Target, a nitroreductase from Nocardia: MERIFAGLNASLYRVSGGKLGGRLGKAPILLLTTVGRKSGQRRTSPLLYRQEGDRYLIAGSHRGTPTHPDWVLNLRANPDAEVQINSKTIPVTATELSPAERDAAWPGLDAMYPSFADYRSKTDRTIPIFALVPRSDGSAGPR

Starting nanobody, numbered sequentially along the chain: DVQLQASGGGSVQAGGSLRLSCVASQNIPSNANVGWYRQVPGSQRERVALISYGNIRYAGSVEGRFTISRDNAKNSIYLQMNNLKPEDSAVYYCRAVYLKEYWGQGTQVTVSS

All structures and binding outcomes here are predictions from modeled complexes, not measurements.

## Candidate 1: G54H/Y98F

The binder's G54 (CDR2) has no steady target contact, and its Y98 (CDR3) only grazes target R55, T95 and V133. Predicted affinity is higher, and this candidate becomes the parent. H54 packs against and hydrogen-bonds to target R76 and E96, while the F98 backbone hydrogen-bonds to target R55. Histidine can both donate and accept hydrogen bonds, which may suit that oppositely charged pair, though neither mutation is tested alone.

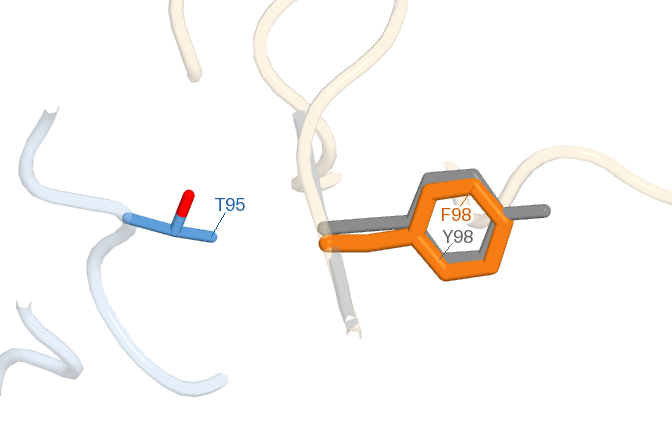
Y98F beside target T95, with the old side chain gray, the new one orange and target residues blue. Each close-up shows one of several predicted models, with close polar atoms joined by dashes; some don't hold up in repeat predictions, and the text doesn't count them.

## Candidate 2: N31R/L50I/L99G

In the binder, N31 (CDR1) hydrogen-bonds to target E101 and the target E96 backbone, L50 (CDR2) packs against target P79, and L99 (CDR3) brushes target R55 and V133. The combination is predicted to be strongly deleterious. No reliable complex emerges. Arginine may be too long to reproduce asparagine's hydrogen bonds, but three mutations obscure the cause.

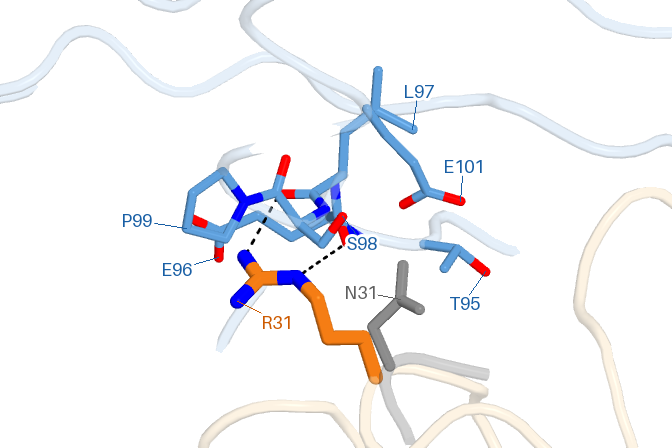
N31R with target T95, E96, L97, S98, P99 and E101.

## Candidate 3: N33S/S52E/E101R

The binder's N33 (CDR1) packs against target P79 and T93 and hydrogen-bonds to target T95 and the A94 backbone. Its S52 (CDR2) skims target R76 and P79, and its E101 (CDR3) rests against target R135 and S136, hydrogen-bonding to the latter. Predicted affinity is far lower. The binding mode is uncertain; one plausible contributor is the positive charge that E101R brings beside target R135.

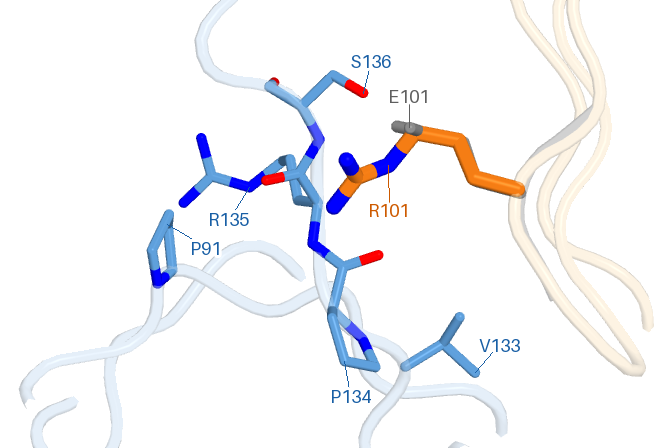
E101R, overlaid on the parent's pose, near target V133, P134, R135 and S136.

## Candidate 4: S52R

Here only binder S52 changes, at the edge of target R76 and P79. This mutation is predicted to be strongly deleterious. It alone leaves the nanobody without a dependable pose. The site probably lacks room for a long side chain, which would also fit the earlier S52E, and target R76 may additionally repel arginine.

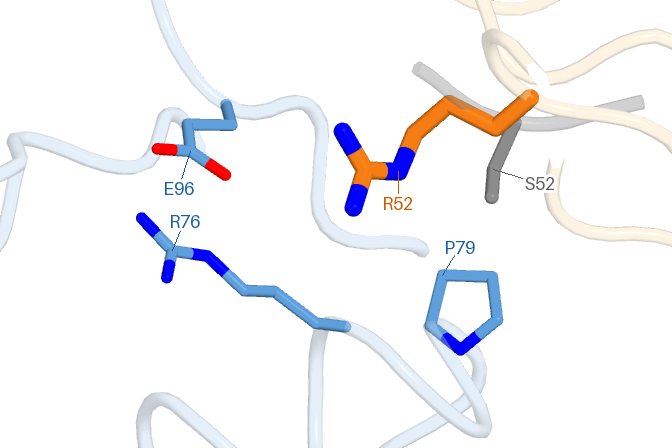
S52R with target R76, P79 and E96.

## Candidate 5: H54D/F98Y

The parent's H54 bridges target R76 and E96, and its F98 backbone bonds to target R55. Predicted affinity falls sharply, so the parent stays. D54 holds no steady contact, and binder N55 and R57 lose their hydrogen bonds to the target A77 backbone, although Y98 now touches target T95 and E101. Since Y98 merely restores the starting residue, aspartate is the likelier problem: it is short and shares the charge of target E96.

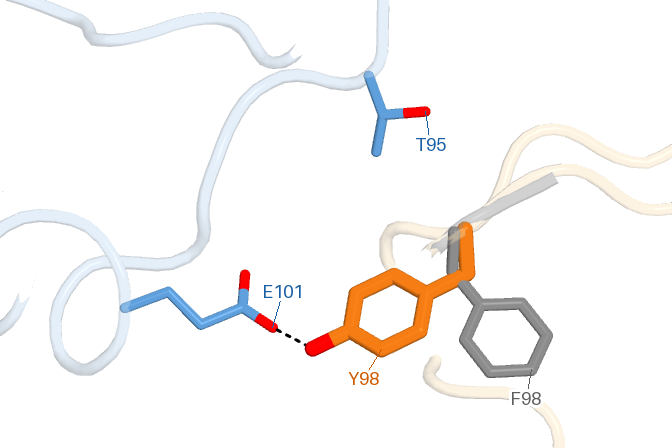
F98Y with target T95 and E101.

## Candidate 6: L50I/R95G/L99W

Binder L50 lies against target P79, and binder L99 barely reaches target R55 and V133. The binder's R95 (CDR3) hydrogen-bonds to target T93 but sits near the like-charged target R135. The set is predicted to be neutral and is not kept. I50 loosens on P79, G95 loses its contacts, and W99 packs against target E52 and R55. Lost contacts may be offset by new packing and reduced repulsion.

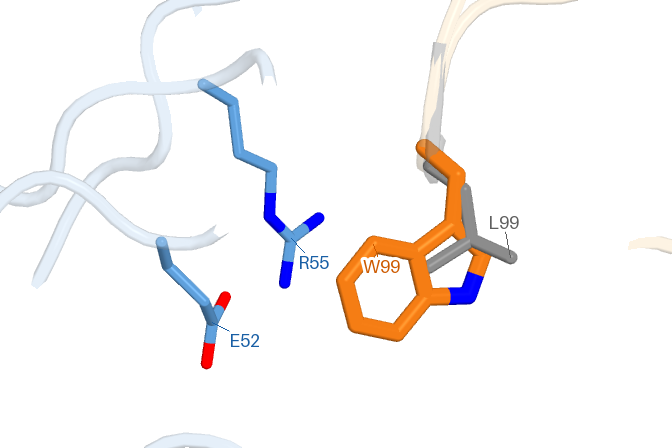
L99W with target E52 and R55.

## Candidate 7: Y53I

The binder's Y53 (CDR2) packs against target E96. With isoleucine, predicted affinity is higher, making this the new parent. I53 has no steady target contact, and binder H54 stops packing on E96, while binder R95 gains packing on target R135. These contacts do not readily explain the improvement.

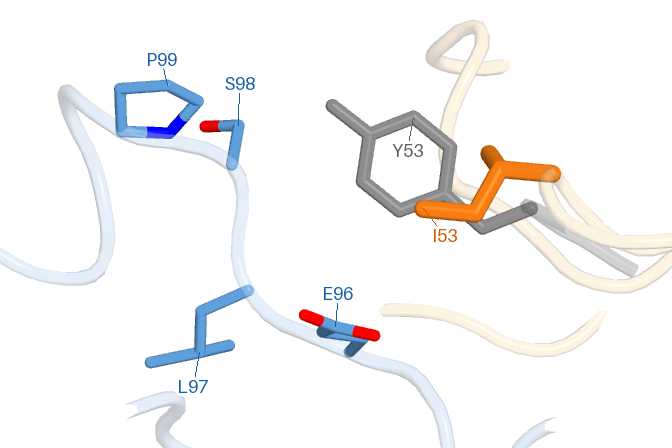
Y53I with target E96, L97, S98 and P99.

## Candidate 8: R57E/R95K/E101Q

Binder R57 (CDR2) hydrogen-bonds to the target A77 backbone and packs against target N78. Binder R95 contacts target T93 and R135, and binder E101 holds target R135 and S136. Predicted affinity is much lower. No trustworthy complex is obtained. As in candidate 3, the negative charge beside target R135 is removed, a suggestive pattern that neither candidate isolates.

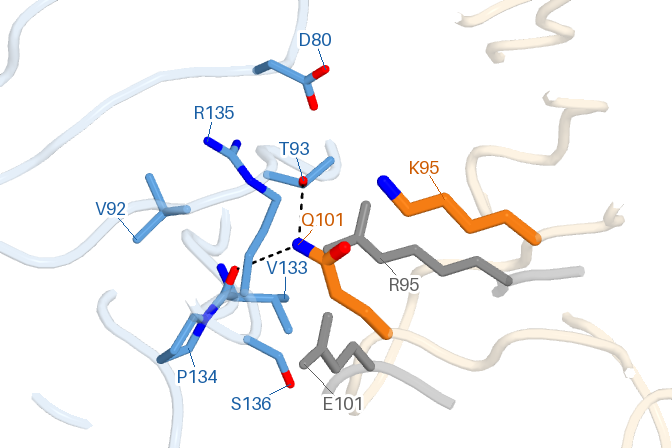
E101Q and R95K with target D80, T93, R135 and S136.

## Candidate 9: N33V

In the parent, N33 packs against target T93 and hydrogen-bonds to target T95 and the A94 backbone. The mutation is predicted to be beneficial and is carried forward. V33 gives up both hydrogen bonds and packs against target P79, T93 and T95. A proline ring and two threonine methyl groups offer a small nonpolar patch, which valine probably covers without the cost of burying an amide.

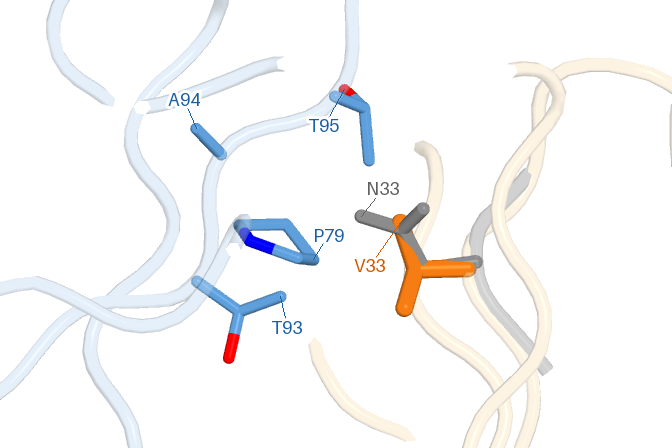
N33V with target P79, T93, A94 and T95.

## Candidate 10: L50Y/R95S

Binder L50 touches target P79, and binder R95 touches target T93 and R135. Predicted affinity is essentially unchanged, and the parent is retained. Y50 still packs against P79, while S95 makes no steady contact. Together with candidate 6, this suggests that arginine at binder position 95 is dispensable in these settings, perhaps because repulsion offsets its hydrogen bond.

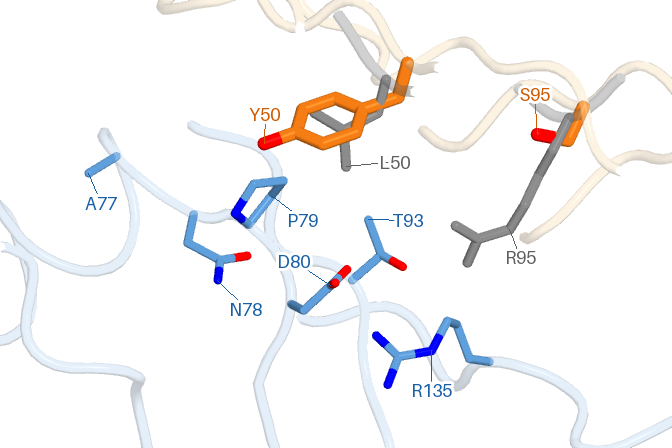
L50Y and R95S with target N78, P79, D80, T93 and R135.

## Candidate 11: N55G/R57S/L99G

Binder N55 and R57, both in CDR2, hydrogen-bond to the target A77 backbone, and R57 also packs against target N78. Binder L99 lightly touches target R55 and V133. Predicted affinity rises, and all three mutations enter the parent.

The smaller residues contact little themselves. Binder R47 loses its bonds to target N78 and D80, and binder F98 its bond to target R55. Meanwhile, the binder's framework Y37 hydrogen-bonds to target D80 and packs against D80 and R135. Trimming the loops may let the framework settle more favorably. With L99G accepted here and L50I tolerated in candidate 6, N31R becomes the main suspect in candidate 2.

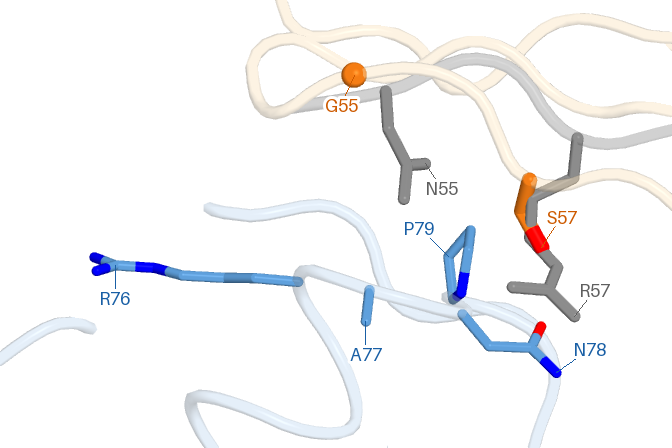
R57S and N55G with target R76, A77, N78 and P79.

## Candidate 12: R95S/G99P/K100W

Binder R95 contacts target T93 and R135. Further along CDR3, G99 grazes target R55 and V133, and K100 grazes V133. These mutations are predicted to be strongly deleterious. The pose cannot be assigned with confidence. Because R95S was tolerated earlier, a loop distorted by rigid proline or bulky tryptophan seems the likelier cause.

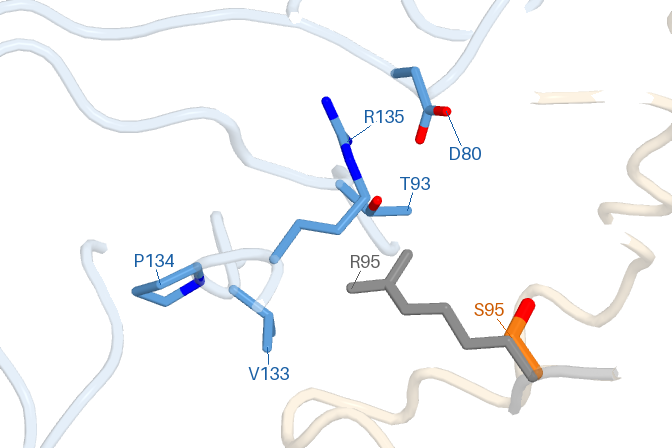
R95S, overlaid on the parent's pose, with target D80, T93 and R135.

## Candidate 13: V33Y

The binder's V33 nestles against target P79, T93 and T95. Tyrosine gives a far lower predicted affinity. Y33 reaches toward target R76 and P79 and hydrogen-bonds to the target L75 backbone. The pose shifts, costing binder N31 both hydrogen bonds and binder Y37 its packing on target D80. The ring appears too large for the space valine fills.

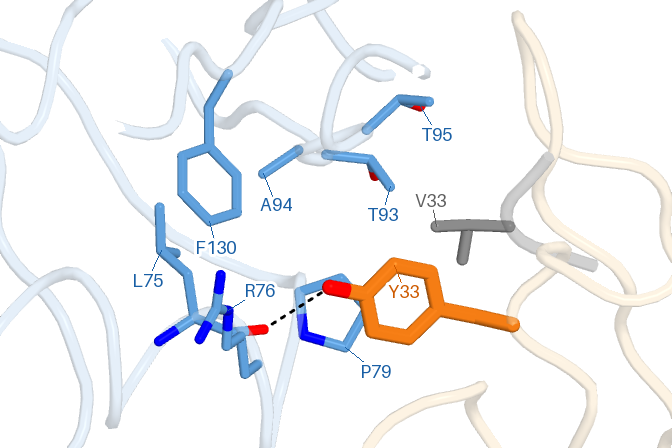
V33Y with target L75, R76, P79, T93 and T95.

## Candidate 14: N31S/G99M

Binder N31 hydrogen-bonds to target E101 and the E96 backbone, while binder G99 only skims target R55 and V133. The pair is predicted to be deleterious. M99 packs against target R55, but S31 has no steady contact. Serine is probably too short to replace asparagine, although methionine may share the blame.

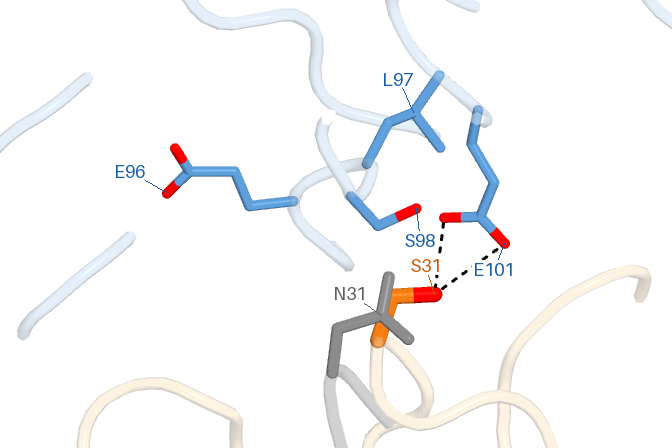
N31S with target E96, L97, S98 and E101.

## Candidate 15: I53E

The parent's I53 has no steady target contact. Glutamate is predicted to be neutral and is not adopted. E53 lies near the like-charged target E96, and binder R47 gains packing on target D80. Exposure to solvent may soften the repulsion.

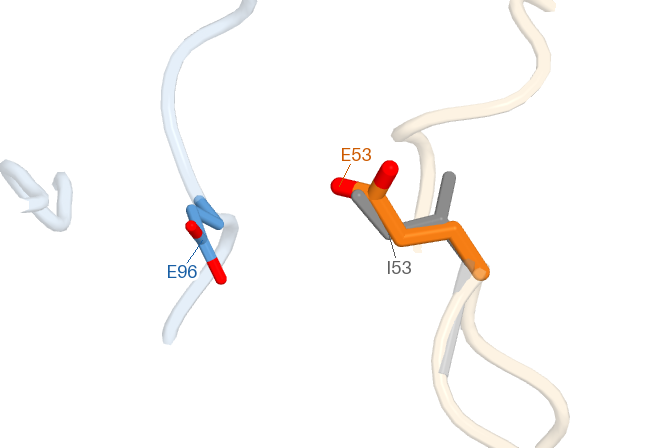
I53E with target E96.

## The best design and what the target favors

Candidate 11 is the best overall, carrying N33V/Y53I/G54H/N55G/R57S/Y98F/L99G, with a confidently modeled interface and far higher predicted affinity than the start.

Final sequence: DVQLQASGGGSVQAGGSLRLSCVASQNIPSNAVVGWYRQVPGSQRERVALISIHGISYAGSVEGRFTISRDNAKNSIYLQMNNLKPEDSAVYYCRAVFGKEYWGQGTQVTVSS

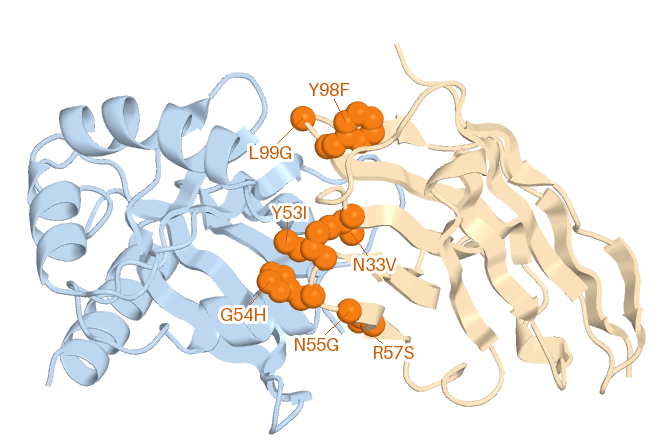
The whole final complex, with the target pale blue, the binder pale orange and side chains that differ from the start as orange spheres.

The predictions favor a compact nonpolar side chain at binder position 33, covering target P79, T93 and T95, with binder L50 and V97 extending the packing. Around it they favor well-matched polar groups: binder N31 for target E96 and E101, binder H54 between target R76 and E96, and binder E101 beside target R135 and S136, though these preferences rest on combined mutations. The framework also contributes, with binder Y37 on target D80 and R135, W103 on target S136, and Q44 and R45 along target G138 to A140.

Small residues at binder positions 55, 57 and 99 are favored as a group, while position 53 does better with isoleucine or glutamate than tyrosine, and positions 50 and 95 allow some variation. The clearest things to avoid are tyrosine at binder position 33 and arginine at 52. Less certainly, the predictions disfavor aspartate at 54, replacing the binder's N31 or E101, and pairing proline at 99 with tryptophan at 100.